A nanobody against a putative ester cyclase

This site on a putative ester cyclase from Actinomycetota posed a mixed chemical problem. A binder had to meet a helix bearing both charged and oily side chains, a strand offering backbone hydrogen bonds, and an alanine-rich segment near the amino terminus. All structures and outcomes described here were computed, and none was measured.

Target sequence: MLADPAAQAYTQEELRNLEVVRALRRATVEGRKAYMSPGVRIHRRGMAHLAARSGASYTPEGLPDRADEIHAMIAKGDRVWAVWTIHATHDGHLFGQEPTGRPVEVLEVGIWRLADGKVVEAWFLADEYALAQTFGLLP

Starting nanobody: QVQLVESGGGLVQVGGSLRLSCVVSGSISNMLEVGWYRQAPGKRREMVADIWIDGDAEYAGSVKGRFTISRDNAKKTSYLQMNNVKPEDTGVYYCRLLNGPVYWGQGTQVTVSS

Predicted complex (target, then binder):
């Protein structure tokens, strides 16, 4: 008989990793550095392509009211997975664009790999088409 | 199956108090985060309060100082103590559980009357 996944207890390492990711997600951009290993590898290929096409990169000042609605978060071994919706308003300069006042509603997935309480590698994928459309980068 | 059942909603006068309860049933080992969201007519569902497995709580600015969230892990229950309620607190209050996926309750109506 297989146990319900929701009934599976997390290990102490998994609980600590979940707490690190929770803390990291709530920290300021500067504060997040404390949770990163010196050689951390961040994979954000879709956003990198959008930044290249626009000539500018994401900055949190573009979405000052950003709030994330988490839909799922799990830990297994040395990894944490989450999926969330970004809720924001385009009220600052972002991707080289003047504020449009348009709402931002985009899904993002993240995976963090941790060692000794620090992120050593992470992967993110967002709905870059929706972001580009919202910021006025597409027709 | 995991189920969330809210109780304690109803009518409350401005300045009054109300206590909401959310009982989680089913096979779960950890309530990683449990919280309360609310939705007023014509508005988005918004976070009111949540409380992490270690007891660390967070509140929406509009309710901080007036509402208190707590949890009883043994009873798999979360409580929202609502004090000094205001008309803008009117809405449907939903229990939310993060434990792998997110689970939602069916909601309980809170109506603040003058």
């Amino acid at each position: 008989m297989l146990a319900d996944p929701a009934a599976q207890a997390y290990t102490q390492e998994e609980l600590r990793n979940l707490e690190v990711v929770r803390a990291l997600r709530r920290a300021t951009v500067e504060g997040r550095k404390a949770y990163m290993s010196p050689g951390v590898r961040i994979h954000r290929r879709g956003m990198a392509h959008l930044a290249a096409r626009s000539g500018a990169s994401y900055t949190p000042e573009g979405l000052p009211d950003r709030a994330d609605e988490i839909h799922a978060m799990i830990a297994k071994g040395d990894r944490v997975w989450a999926v969330w919706t970004i809720h924001a308003t385009h009220d600052g300069h972002l991707f080289g664009q003047e504020p449009t006042g348009r709402p931002v509603e985009v899904l993002e997935v993240g995976i963090w790999r941790l060692a000794d309480g620090k992120v050593v590698e992470a992967w993110f994928l967002a709905d870059e088409y929706a972001l580009a459309q919202t910021f006025g980068l597409l027709p | 199956q995991v189920q969330l059942v809210e109780s304690g909603g109803g009518l409350v006068q401005v300045g009054g108090s109300l206590r909401l309860s959310c009982v989680v049933s089913g096979s779960i080992s950890n309530m990683l985060e449990v919280g309360w969201y609310r939705q007023a007519p014509g508005k988005r569902r918004e976070m009111v309060a949540d409380i992490w497995i270690d007891g660390d709580a967070e509140y929406a600015g509009s309710v901080k100082g007036r509402f208190t969230i707590s949890r009883d892990n043994a009873k798999k229950t979360s409580y929202l103590q609502m004090n000094n309620v205001k008309p803008e607190d009117t809405g449907v209050y939903y229990c939310r559980l993060l434990n792998g996926p997110v689970y939602w309750g069916q909601g309980t109506q809170v109506t603040v009357s003058s």

Residues are numbered sequentially along each chain, not by an antibody scheme. Of the nanobody's three binding loops, CDR1 initially lay against target Ala6, Ala7, Ala9 and Leu18, CDR2 faced the helix from Leu18 to Arg26, and CDR3 ran along the strand from Ile70 to Met73.

The first edit, N99S, shortened a CDR3 asparagine that hydrogen-bonded to the backbone of target Ala6. It was predicted to be advantageous and was kept. Ser99 made no steady contact, and hydrogen bonds from binder Ser29 to target Ala7 and binder Arg44 to target His87 also disappeared. The contacts did not explain the gain.

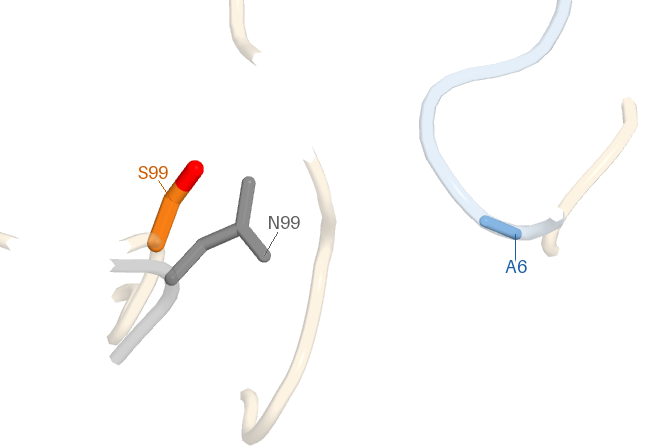
N99S is shown near target Ala6, with the old side chain gray, the new one orange and the target blue. Each close-up shows one of several predicted models, with close polar atoms joined by dashes; the text counts only contacts that most of the models share.

P101L/V102A changed a CDR3 proline that grazed target His71 and Ala72, and a valine that lay against His71 and paired with its backbone. The pair was predicted to be advantageous and joined the best design so far. Both new residues preserved those contacts, while binder Asp50 gained a salt bridge to target Arg22. A small adjustment in fit may have helped, but neither edit could be credited alone.

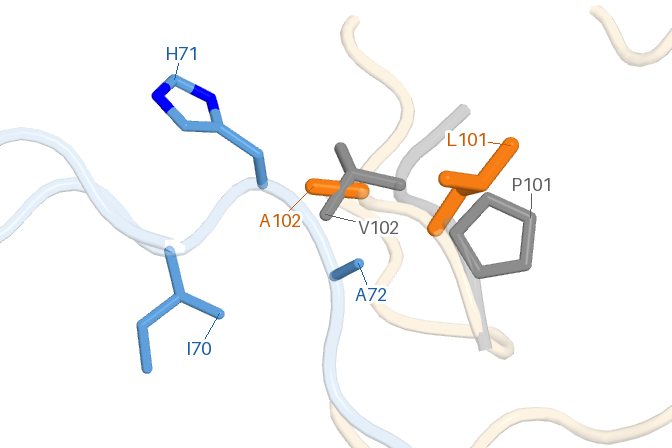
P101L/V102A is shown with target Ile70, His71 and Ala72.

In N30V/L32V/R96S/A102L, the old CDR1 residues Asn30 and Leu32 respectively brushed target Ala6 and Tyr10 and rested on Leu18. In CDR3, Arg96 and Ala102 hydrogen-bonded to the backbone of target Ile70 and His71. The combination was predicted to be severely damaging and was dropped. No reliable binding arrangement emerged, perhaps because contacts with helix and strand were disturbed together.

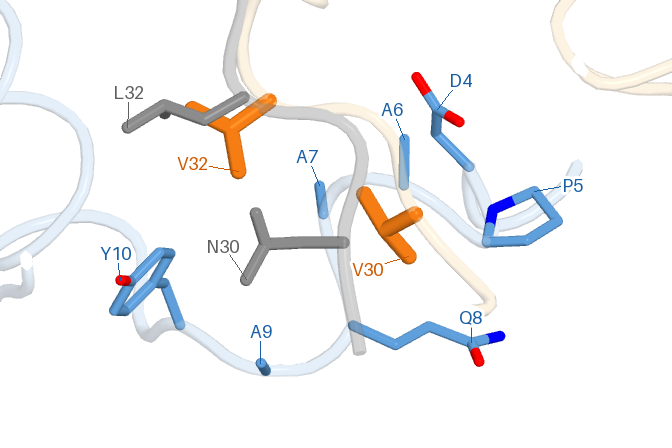
N30V/L32V is overlaid on the earlier pose beside target Asp4 through Tyr10.

E58W/A102Y put aromatic rings in place of CDR2 Glu58, which formed a salt bridge with target Arg26, and Ala102, the partner of target His71. This design was also discarded, the change being predicted to be strongly damaging. Trp58 lay against Arg26, and Tyr102 kept its backbone bond while spreading over target Ile70, His71 and Ala72. Binder Leu32 moved from target Leu18 to Tyr10, suggesting that the added bulk upset the fit elsewhere.

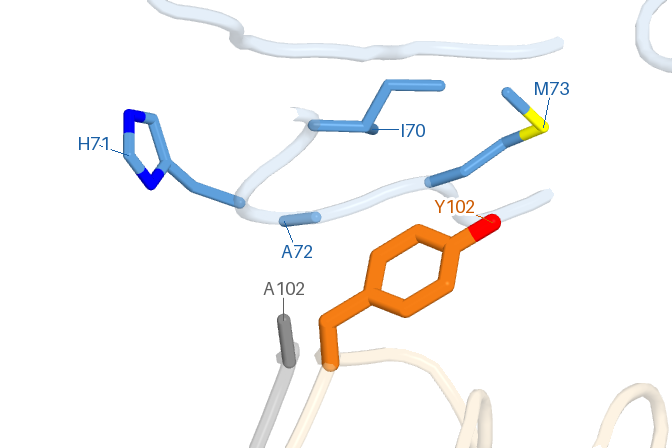
A102Y is shown against target Ile70 through Met73.

The next design carried I28V/N30V/D56T/G100A. In the binder, Ile28 had no steady contact, Asn30 grazed target Ala6 and Tyr10, Asp56 paired with target Arg22, and Gly100 shared a backbone hydrogen bond with target Met73. Predicted to be advantageous, all four edits entered the best design so far. Val30 now nestled against Ala6 and Tyr10, Ala100 kept the backbone bond, and Val28 and Thr56 had no steady partners. Binder Leu32, Glu33 and Trp104 gained contacts with target Tyr10, Arg22 and Glu69, respectively. Better nonpolar packing around Tyr10 plausibly contributed, while other binder acids near Arg22 may have made Asp56 dispensable.

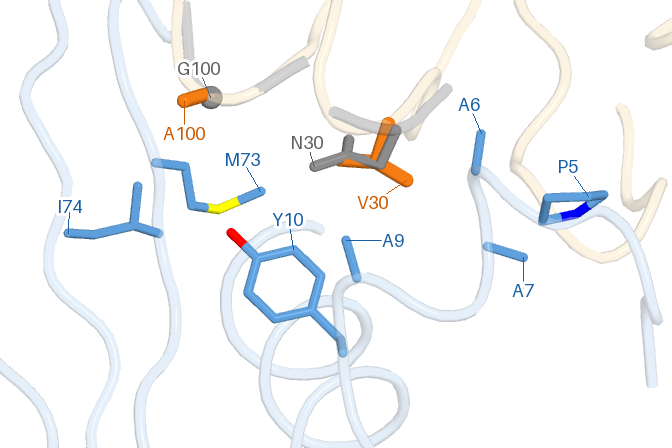
N30V/G100A is shown with target Ala6, Tyr10, Met73 and their neighbors.

L32G/E58R/L98F/L101P altered three binder leucines, which touched target Tyr10 and Leu18 (Leu32), Ile70 (Leu98) and Ala72 (Leu101). It also reversed the charge of Glu58, by now paired with target Arg22 and Arg26. The set was predicted to be severely damaging and was rejected. The nanobody could not be placed with confidence. Lost packing and an arginine facing two others were both plausible causes.

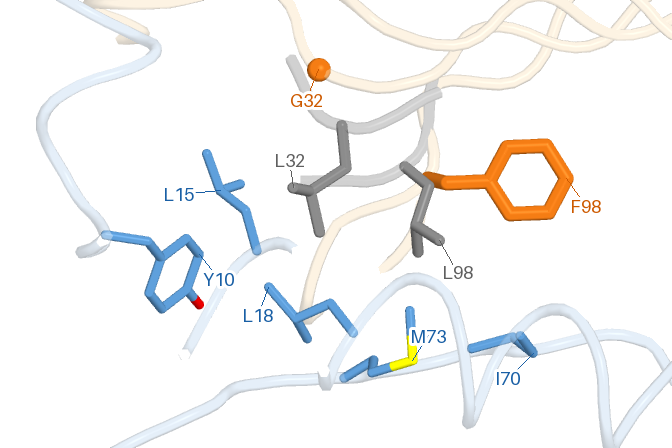
L32G/L98F is overlaid on the earlier pose near target Tyr10, Leu18, Ile70 and Met73.

S29L/L32S/E33Q/L101T replaced Leu32 and Leu101 again, along with two more CDR1 residues: Ser29, which skimmed target Ala9, and Glu33, which formed salt bridges with target Arg22 and Arg26. These edits were predicted to be strongly damaging and were not kept. Again the model gave no dependable complex, possibly because small polar side chains could not cover the surfaces the leucines had buried, or because a charge was lost.

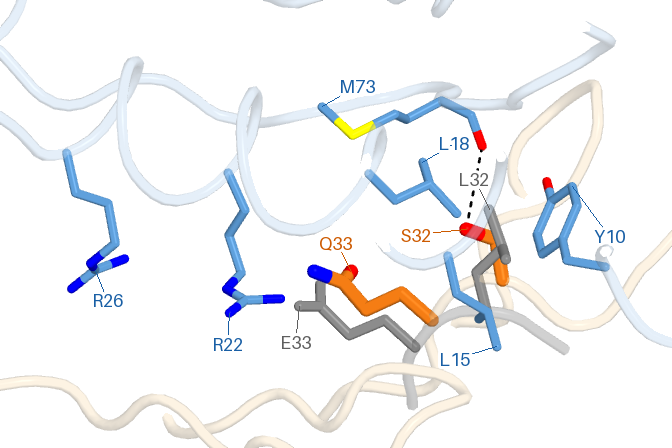
L32S/E33Q is shown with target Tyr10, Leu18, Arg22 and Arg26.

E58W/S99Y exchanged binder Glu58, paired with both target arginines, and Ser99, in faint contact with target Met73. The exchange was predicted to be heavily damaging and was set aside. Trp58 lay on target Arg26 and Tyr99 on target Tyr10, but the nanobody shifted, separating its Val30 from Tyr10 and its Trp104 from target Glu69. The rings seemed to win contacts at the expense of existing ones.

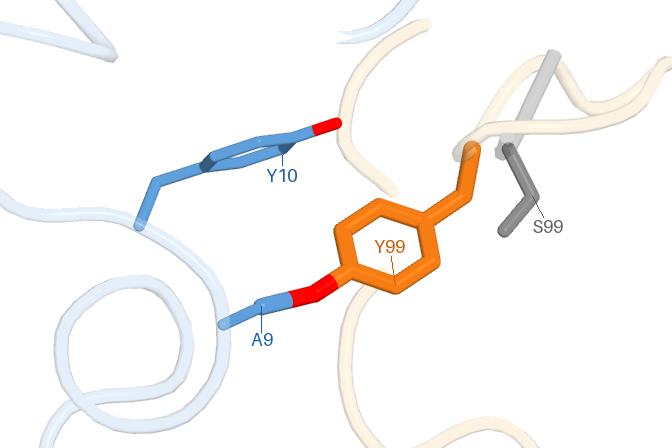
S99Y is shown beside target Ala9 and Tyr10.

S29T/D50N changed binder Ser29, at the edge of target Ala9, and neutralized CDR2 Asp50, another partner of target Arg22 and Arg26. The pair was predicted to be tolerated, with no clear gain, so the best design so far stood. Thr29 touched target Ala7 and Gln8 and hydrogen-bonded to the Ala7 backbone, while Asn50 only grazed the arginines. New bonds along the target's amino-terminal segment may have offset the lost salt bridges.

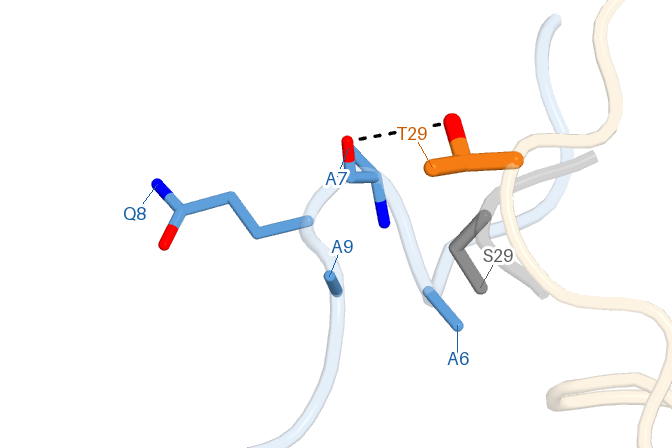
S29T is shown near target Ala6 through Ala9, with the old binder overlaid on the new pose.

S29R/D50N/I53W/S99F edited the same two positions plus binder Ile53, which lightly touched target Ala7 and Leu15, and Ser99, beside target Met73. This combination was predicted to be severely damaging and was dropped. Trp53 covered target Asp4, Ala6 and Leu15, but the other new residues made little contact. In the nanobody framework, Arg44 lost its salt bridge to target Asp65 and Trp104 left target Glu69. Bulk at one end of the interface may have loosened the other.

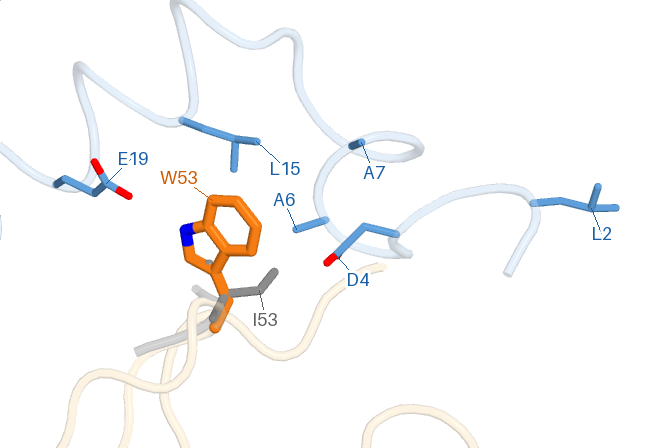
I53W is shown among target Asp4, Ala6, Leu15 and their neighbors.

A100T enlarged the CDR3 alanine whose backbone bonded to target Met73. It was predicted to be tolerated but was not adopted. Thr100 kept the bond and reached target Ile74, while binder Leu32 lost target Tyr10. A bond made through the backbone probably left some freedom in the side chain.

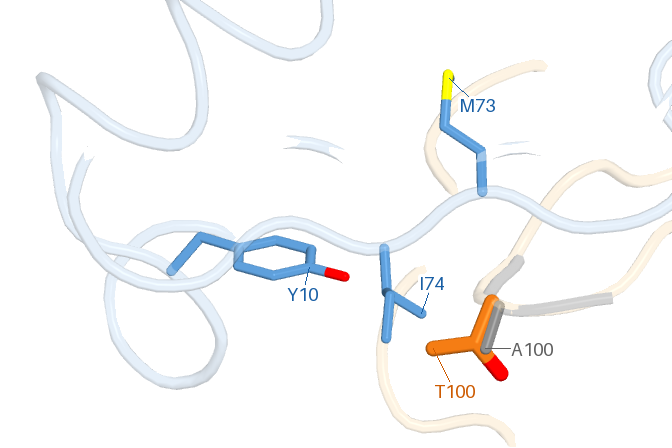
A100T is shown with target Tyr10, Met73 and Ile74.

V30I/D54N/L98S/S99D replaced binder Val30, packed against target Ala6 and Tyr10; Asp54, near the like charge of target Glu19; Leu98, on target Ile70; and Ser99, beside target Met73. Together the edits were predicted to be strongly damaging, and none was kept. The nanobody moved, Asn54 merely brushed Glu19, and the other three new residues had no steady contact. Binder Leu32 also left target Leu18. Lost nonpolar packing likely outweighed any relief of repulsion.

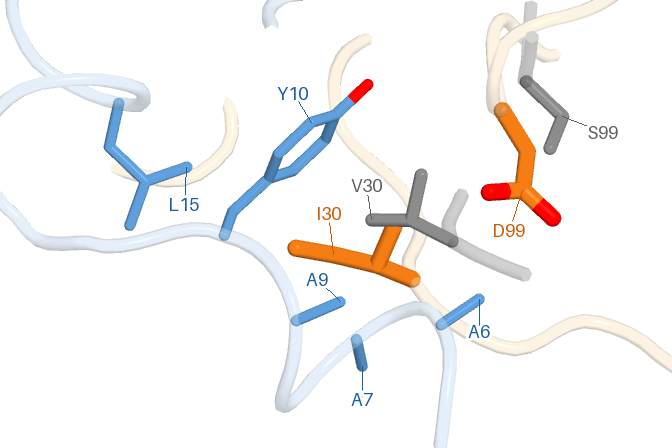
V30I/S99D is shown near target Ala6, Tyr10 and Leu15.

E58Q removed the charge through which binder Glu58 paired with target Arg22 and Arg26. It was predicted to be tolerated, leaving the best design so far unchanged. Gln58 hydrogen-bonded to Arg26, and binder Glu33 and Asp50 presumably supplied enough negative charge. Charge loss alone therefore seemed unlikely to explain the designs containing E58W.

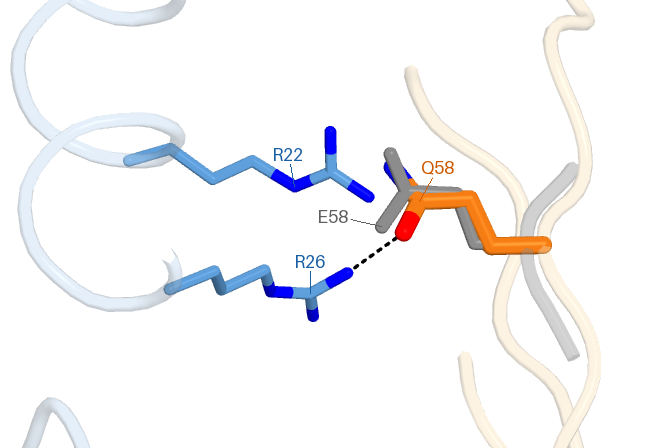
E58Q is shown facing target Arg22 and Arg26.

D54E lengthened the CDR2 acid next to target Glu19. This edit too was predicted to be tolerated and was not carried forward. The like charges remained close. Binder Ser27 and Ser29 gained hydrogen bonds to target Asp4 and Ala7, while binder Trp104 lost its bond to target Glu69, changes that may have roughly balanced.

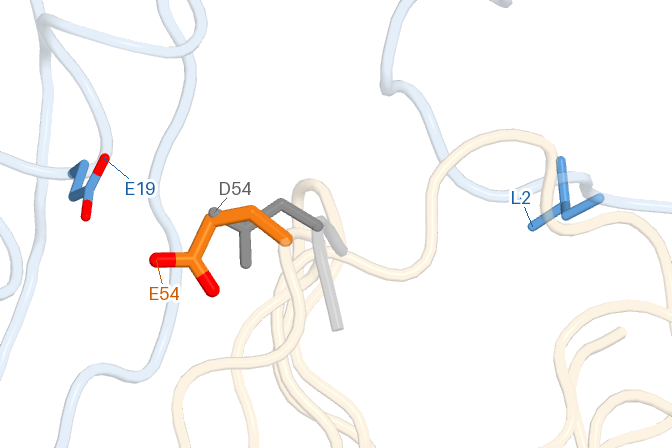
D54E is shown with target Leu2 and Glu19.

V30M/L32R/D54L/R96H changed the CDR1 pair covering target Ala6, Tyr10 and Leu18, the acid near target Glu19, and the arginine bonded to the backbone of target Ile70. It was predicted to be damaging, though less so than the earlier setbacks, and was rejected. In a shifted complex, Arg32 bonded to the backbone of target Ala6 and Gln8, and Leu54 lay against target Leu15 and Glu19. Met30 and His96 had no steady partners, so the new contacts apparently did not repay those lost.

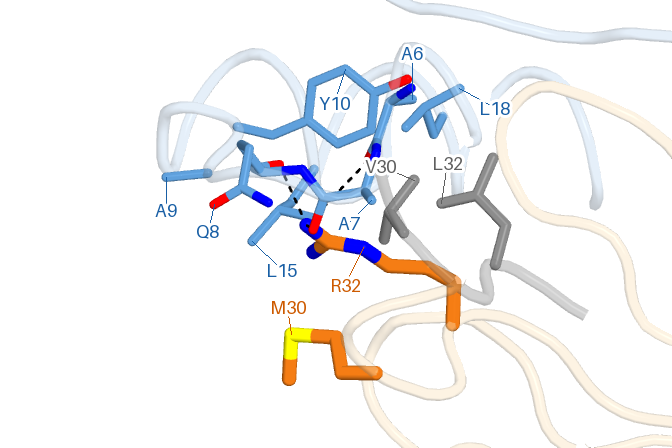
V30M/L32R is shown with target Ala6, Gln8, Tyr10 and Leu18.

The best design overall carried I28V/N30V/D56T/N99S/G100A/P101L/V102A. Relative to the start, these edits were predicted to be strongly advantageous, and the interface was modelled with confidence.

Final nanobody: QVQLVESGGGLVQVGGSLRLSCVVSGSVSVMLEVGWYRQAPGKRREMVADIWIDGTAEYAGSVKGRFTISRDNAKKTSYLQMNNVKPEDTGVYYCRLLSALAYWGQGTQVTVSS

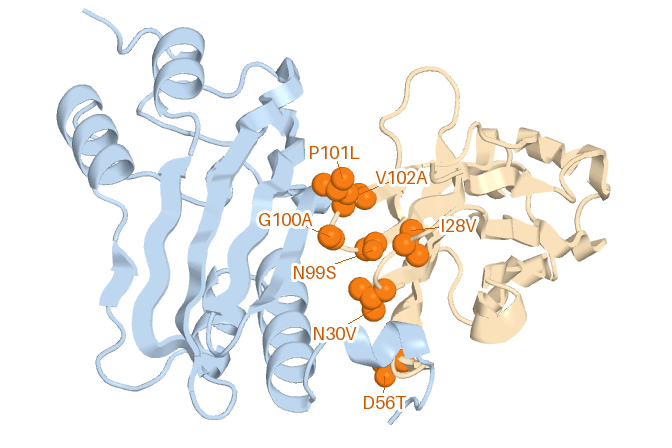
The final complex is shown with the target pale blue, the binder pale orange and the changed side chains as orange spheres.

The predictions favored a binder with moderately sized nonpolar side chains at positions 30 and 32, covering target Ala6, Tyr10 and Leu18. Along the target strand, they favored backbone pairing from positions 100 and 102, where alanine sufficed, supported by Arg96, Leu98 and Leu101. Target Arg22 and Arg26 were met by the acidic group of binder Glu33, Asp50 and Glu58, although an amide was tolerated at 58, or at 50 alongside S29T. Binder Trp52 on the helix and framework Arg44, Arg45 and Trp104 near target Asp65 and Glu69 completed the interface but were never varied.

The predictions disfavored every design that replaced binder Leu32, Arg96 or Leu98, or that introduced large aromatic rings at 53, 58, 99 or 102. Those edits always came with others, so individual blame remained uncertain. In general, new contacts brought no predicted benefit when they displaced the packing already in place.